# Editing a minibinder against peptide deformylase

The binder covers a patch near the start of the peptide deformylase chain, where loops and helix present a mix of charged, polar and hydrophobic side chains. It is a minibinder of 79 residues in three helices. Structures and outcomes alike come from computer prediction, not from experiment.

Target sequence: MAVLPIVLAADEDPILVTRANRVPRVDDTIRKLMDDMVETMIEAHGAGLAAPQVGVPLRVIVLKVDNQLYQLANPEMVRCEGEQTGVEGCLSVPGLIGDVTRCQRVVARGLNRHGKEIRVKGDGLLARAIQHEVDHLDGILFTTKVIEGTLRSWNAADVDAEELEGELVG

Starting binder: SPQWYKNAKQFFSKLKEEIREKPEEAEEYVKDYKEMYRSFLEELKKARKAGKKKIADYHAFNAFMSNELLELARAIAAQ

A model of the two together, with the target as the first chain:
Amino acid sequence: MAVLPIVLAADEDPILVTRANRVPRVDDTIRKLMDDMVETMIEAHGAGLAAPQVGVPLRVIVLKVDNQLYQLANPEMVRCEGEQTGVEGCLSVPGLIGDVTRCQRVVARGLNRHGKEIRVKGDGLLARAIQHEVDHLDGILFTTKVIEGTLRSWNAADVDAEELEGELVG
Amino acid sequence: SPQWYKNAKQFFSKLKEEIREKPEEAEEYVKDYKEMYRSFLEELKKARKAGKKKIADYHAFNAFMSNELLELARAIAAQ
Repeated sequence: MAVLPIVLAADEDPILVTRANRVPRVDDTIRKLMDDMVETMIEAHGAGLAAPQVGVPLRVIVLKVDNQLYQLANPEMVRCEGEQTGVEGCLSVPGLIGDVTRCQRVVARGLNRHGKEIRVKGDGLLARAIQHEVDHLDGILFTTKVIEGTLRSWNAADVDAEELEGELVG
Repeated sequence: SPQWYKNAKQFFSKLKEEIREKPEEAEEYVKDYKEMYRSFLEELKKARKAGKKKIADYHAFNAFMSNELLELARAIAAQ
């Protein structure tokens, strides 16, 4: 497994603002990408990561919420219910956080690392992470969805890392 | 940016390696990379119509790389 370089919005890379392409199938190369993305997410202390954030223009996401790991290719949100507001940050937009309103509950379908279709039912933080990472696949950064006036600087030295665990999505 | 270009080239190179390692799957790879290529072309056309040159160049690069995968798969399938 390898830690991959993370694409930064400050670099104005078009990959972060373009729609990612479908994975035609989950082969050994996609499985390795998923595993490398997990390593990258963990090393960066993120709750999620999307393949565009590591320079790959494909619809792959990984998530780690409540010590559970998810790896999905071609995720599709099939249900979005309720509403919640919470703090989001992004590994591609370091130093910024903001308040974002998301669905409270989601159901997503996608392919797992074995190419098998699975459903992931998310509530609260997991639902937030799913919505955040799927937005990356559509070229949408959280900064475009923050509640007006809530986008603000964030300094890791001034904030308890445990307090932000699970809220900082990639 | 040099970083996205470098990362993308490395990833597509790995996809090429897998096609060569599994010649018995060549016909399926033809289907896979034909779809990928066509999808990047569709995004390229949208970006050009919108006048977004950087995004269009990005999709053109990915379409080119996808077509190289498709041509490789076709060559193997013809063997």

Each design is made from, and compared with, the best design so far. Residues belong to the binder unless marked as the target's.

1. What happens with tyrosine in place of both Glu25, in a loop, and Ser39, in helix 2? The design ranks far lower. Position 25 gives up its salt bridge to target Arg25, though Glu28 forms one instead. Tyr39 hydrogen-bonds to the backbone of target Arg19 rather than to target Asn21, with which Met36 and Phe40 also lose contact. The larger ring may crowd this loop.

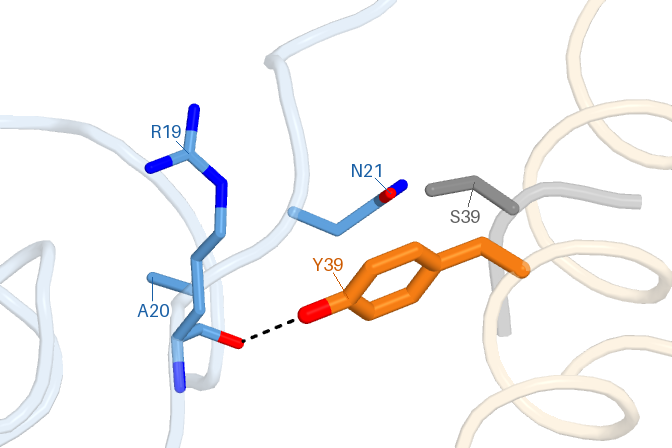
Tyrosine in place of Ser39 near target Arg19, Ala20 and Asn21, with the old side chain gray, the new one orange and the target blue. These views use one predicted model apiece and draw its polar contacts as dashes; only those that persist from model to model count as bonds in the text.

2. How does the binder fare with arginine in place of Glu18 (helix 1), leucine in place of Glu25 and methionine in place of Ser39? Computed binding drops sharply. Arg18 pairs with target Asp28, relieving a like-charge encounter, but loses glutamate's hydrogen bonds to target Asp28 and Thr29. Lys22 loses its own bridge to target Asp28, and neither Leu25 nor Met39 keeps its predecessor's polar contact. Together, these losses probably outweigh the new pairing.

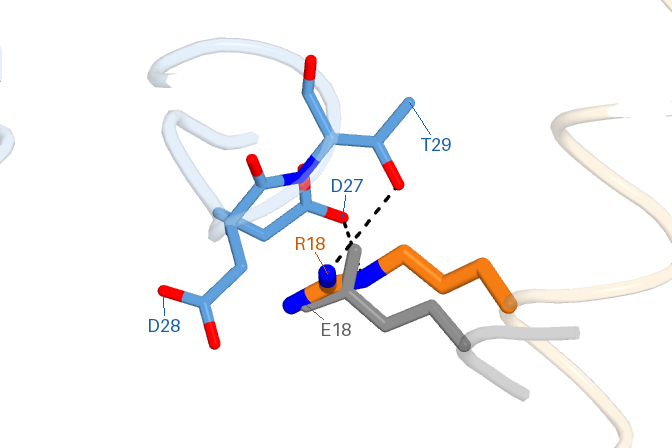
Arginine in place of Glu18, beside target Asp27, Asp28 and Thr29.

3. What about asparagine in place of Lys14 (helix 1) and glutamate in place of His59 (helix 3)? By the model, this design is much less likely to bind, and it has no reliable placement. Lys14 only grazed target Thr29, while His59 rested on target Thr18. These modest contacts do not explain so large a fall.

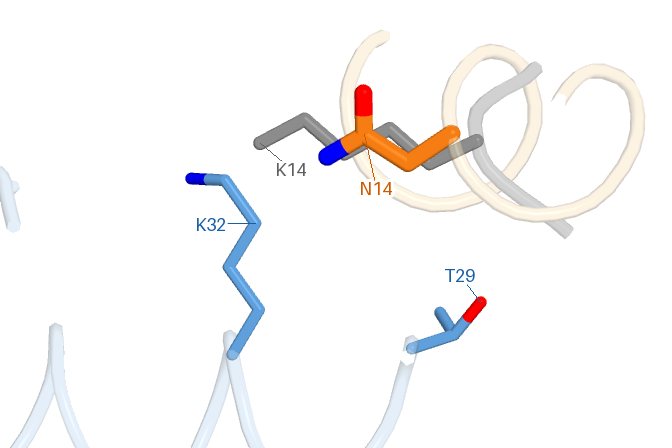
Asparagine in place of Lys14, near target Thr29 and Lys32.

4. Where does leucine in place of both Glu25 and Asp32 (helix 2) leave the design? It ranks far lower, with its position on the target uncertain. Both acids formed salt bridges with target Arg25. Leucine cannot balance that positive charge, which is a plausible cause.

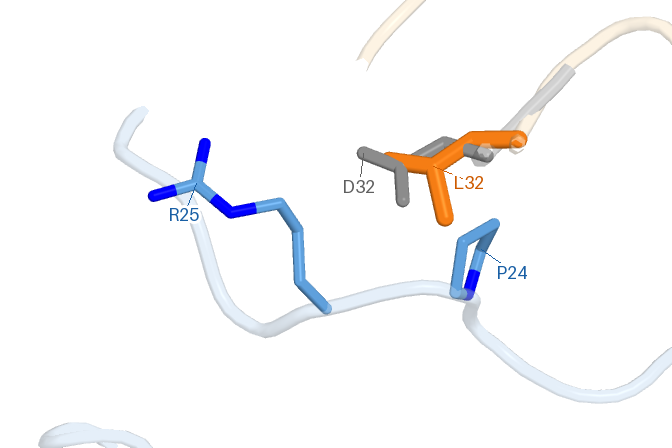
Leucine in place of Asp32, beside target Pro24 and Arg25.

5. What follows from lysine in place of Gln3 (helix 1), arginine in place of Lys22 (loop) and methionine in place of Phe40 (helix 2)? Computed binding goes down. Arg22 preserves the salt bridge to target Asp28, but Lys3 leaves target Pro5, and Met40 keeps target Asn21 while losing target Pro57. Thinner packing on the prolines may contribute.

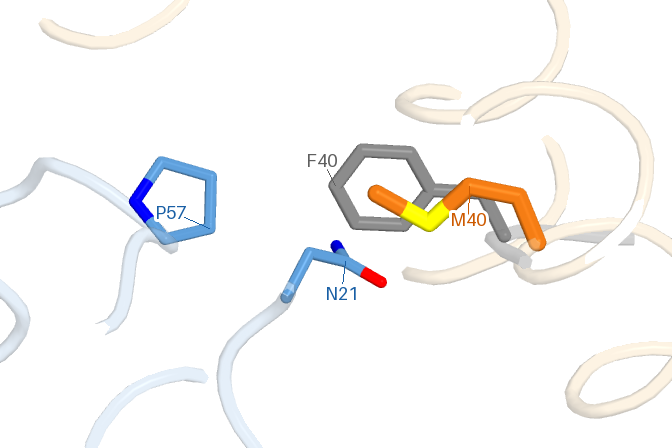
Methionine in place of Phe40, with target Asn21 and Pro57.

6. What comes of leucine in place of Ser1 (the chain's tip), glutamate in place of Lys14 and glutamine in place of Glu28 (helix 2)? The design ranks higher and becomes the best design so far, carrying all three edits forward. Glu14 forms a salt bridge with target Lys32, which lysine could not. Gln28 settles against target Arg25, and position 1 still has no lasting contact. Asn7 also gains a hydrogen bond to the backbone of target Pro5. The charge reversal is an appealing explanation, but it is not tested alone.

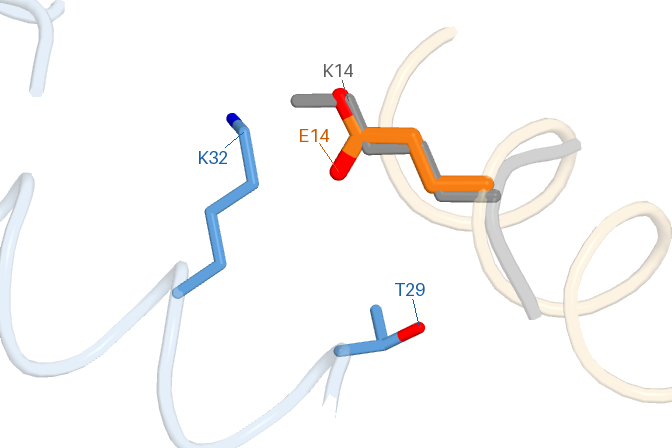
Glutamate in place of Lys14, near target Thr29 and Lys32.

7. How does helix 1 respond to aspartate in place of Asn7 and serine in place of Glu18? The design is less likely to bind, by the model. Asn7 hydrogen-bonded to the backbone of target Pro5 and Val54; aspartate, lacking the amide's donor group, loses both. Ser18 still bonds to target Thr29 but no longer reaches the nearby backbone. Glu14's salt bridge disappears too.

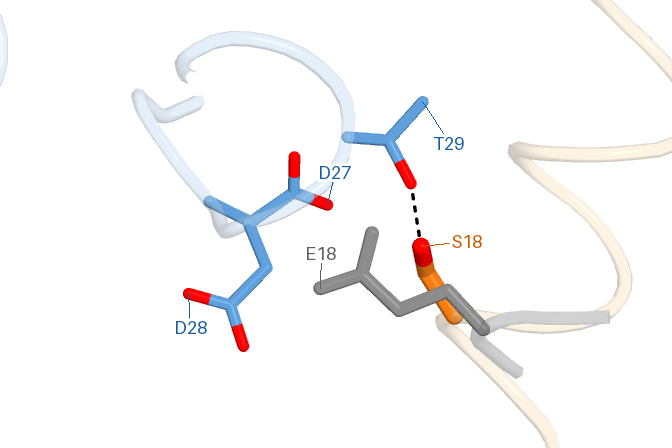
Serine in place of Glu18, beside target Asp27, Asp28 and Thr29.

8. What is the effect of phenylalanine in place of Asn7, histidine in place of Glu18 and tyrosine in place of Phe40? Computed binding falls steeply. Phe7 lies against target Pro5, Val7 and Gly55 without asparagine's hydrogen bonds. His18 merely brushes target Thr29, Tyr40 loses target Pro57, and Glu14's bridge breaks. The new packing seems a poor exchange for these contacts.

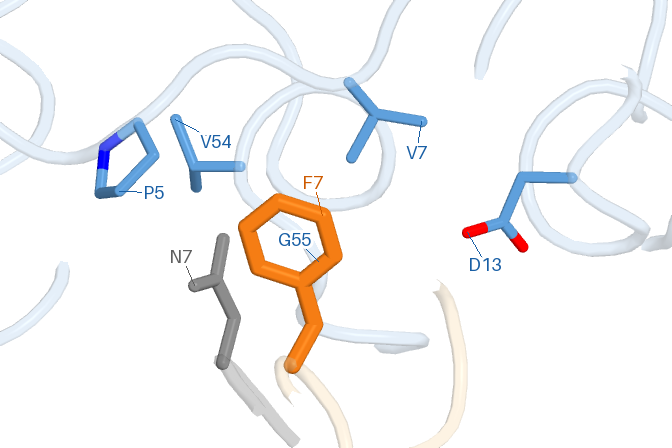
Phenylalanine in place of Asn7, near target Pro5, Val7, Val54 and Gly55.

9. What happens with serine in place of Ala8 (helix 1), phenylalanine in place of Asp32 and isoleucine in place of Phe40? The design ranks much lower and cannot be placed with confidence. Ala8 hardly touched target Gly55. The other edits remove an acid paired with target Arg25 and a ring lying on target Asn21 and Pro57, and either loss could matter.

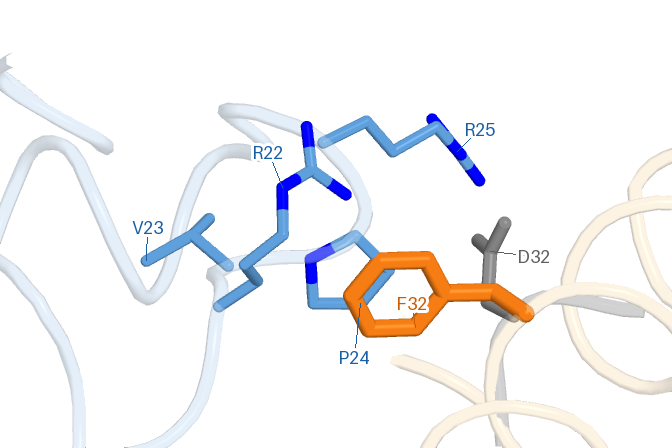
Phenylalanine in place of Asp32, laid onto the earlier design's pose near target Pro24 and Arg25.

10. How about arginine in place of Asn7, alanine in place of Met36 (helix 2) and tryptophan in place of Tyr58 (helix 3)? The model finds binding far less likely and offers no dependable arrangement. Besides Asn7's hydrogen bonds, the edits put at risk Met36's packing on target Pro24 and Tyr58's on target Pro14, Ile15 and Thr18. Alanine may be too short and tryptophan too bulky.

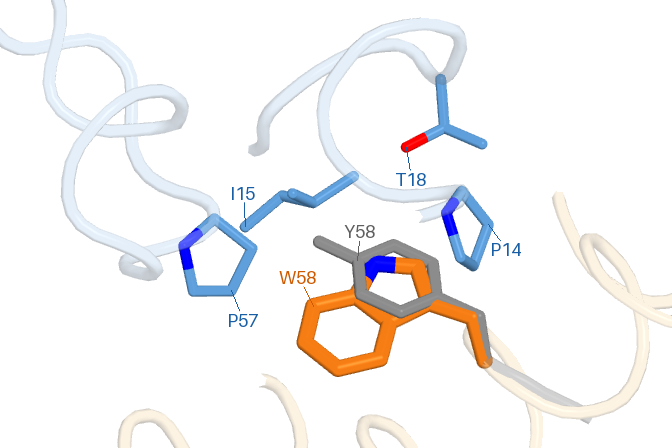
Tryptophan in place of Tyr58, with target Pro14, Ile15, Thr18 and Pro57.

11. What results from tyrosine in place of Phe11 (helix 1), valine in place of Glu14 and phenylalanine in place of Tyr58? Computed binding goes far down, and the docking is uncertain. Phe11 sat among target Thr29, Ile30, Leu33, Val56 and Leu58, a largely hydrophobic pocket where a hydroxyl may be costly. Valine cannot pair with target Lys32, and position 58 loses its hydroxyl, so the cause is unresolved.

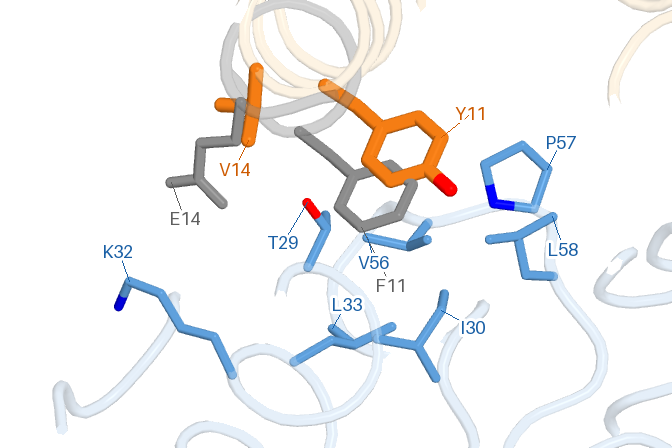
Tyrosine in place of Phe11 and valine in place of Glu14, near target Thr29, Lys32, Leu33, Val56 and Leu58.

12. What of valine in place of Pro2, just before helix 1, and glutamine in place of Ala8? This design ranks far lower, with no trustworthy placement. Pro2 and Ala8 only skimmed target Asp13 and Gly55, respectively, so lost contacts explain little. Glutamine may simply lack room.

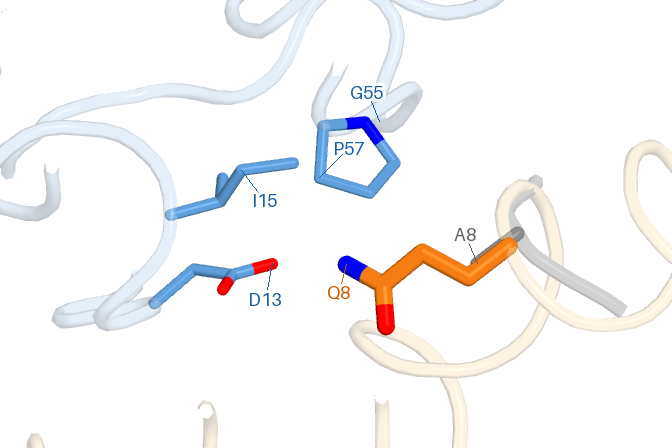
Glutamine in place of Ala8, near target Asp13, Ile15, Gly55 and Pro57.

13. How does the design do with phenylalanine in place of Tyr29 (helix 2) and asparagine in place of Asp57 (helix 3)? Computed binding goes up, and both edits stay in what is now the best design so far. Either ring at position 29 just grazes target Arg25 and Asp27, and position 57 has no stable contact before or after. Elsewhere, Glu35 now meets target Pro24 and Met36 reaches target Leu58, suggesting an indirect adjustment of helix 2.

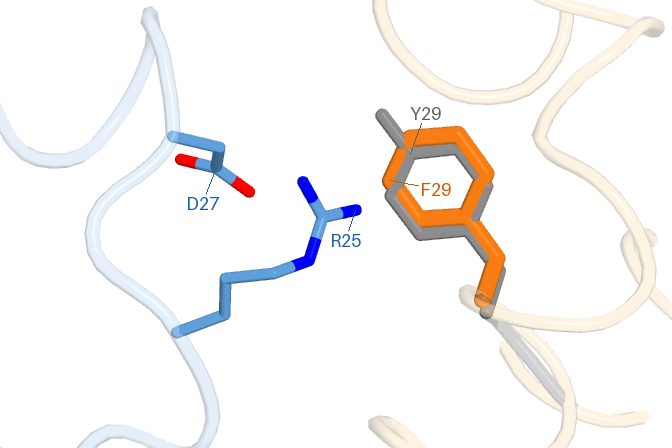
Phenylalanine in place of Tyr29, beside target Arg25 and Asp27.

14. What follows from alanine in place of Lys9 and arginine in place of Phe11, both in helix 1? By the model, binding is much less likely, and no clear placement emerges. Lys9 had no steady partner, so suspicion falls on Arg11, which would bring a charge into the pocket lined by target Leu33, Val56 and Leu58.

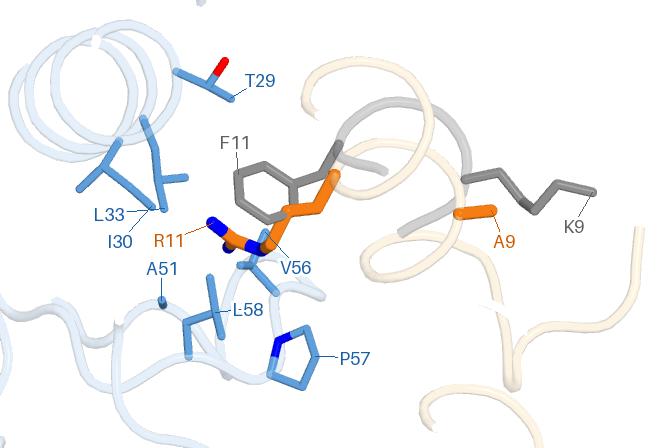
Arginine in place of Phe11 and alanine in place of Lys9, laid onto the earlier design's pose near target Leu33, Val56 and Leu58.

15. What happens with leucine in place of Phe11, arginine in place of Glu14 and lysine in place of Glu35 (helix 2)? The design ranks far lower, and its placement is unreliable. Leucine may underfill Phe11's pocket, arginine would face the like charge of target Lys32, and Glu35's packing on target Pro24 may be disturbed. Their shares cannot be separated.

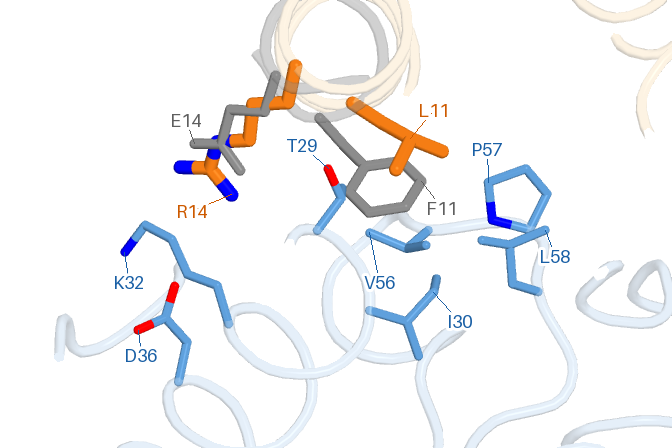
Leucine in place of Phe11 and arginine in place of Glu14, near target Thr29, Lys32, Val56 and Leu58.

Design 13 is the best overall. It ranks far higher than the start, has a confidently predicted interface, and carries Leu1, Glu14, Gln28, Phe29 and Asn57.

Final binder: LPQWYKNAKQFFSELKEEIREKPEEAEQFVKDYKEMYRSFLEELKKARKAGKKKIANYHAFNAFMSNELLELARAIAAQ

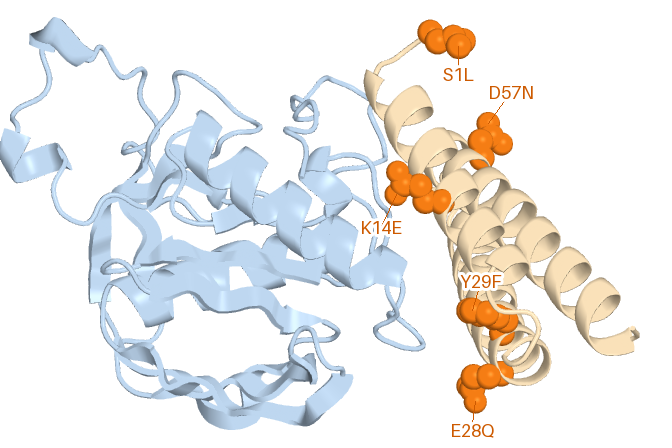
The final complex, with the target pale blue, the binder pale orange and side chains that differ from the start as orange spheres.

What does this target want from a binder? Since the edits come in groups, each preference is an inference. The predictions favor phenylalanine at position 11, in the hydrophobic pocket, with Phe40 on target Pro57, Met36 on target Pro24 and Tyr58 on target Pro14, Ile15 and Thr18. They favor acids at position 14, facing target Lys32, and at 25 and 32, facing target Arg25, with a base at 22 for target Asp28. Hydrogen bonds come from Asn7, Ser39 and Glu18, the last despite its acidic neighbors on the target.

The predictions argue against polar, charged or smaller side chains at position 11, anything larger than alanine at 8, and trading those salt bridges and hydrogen bonds for hydrophobic bulk.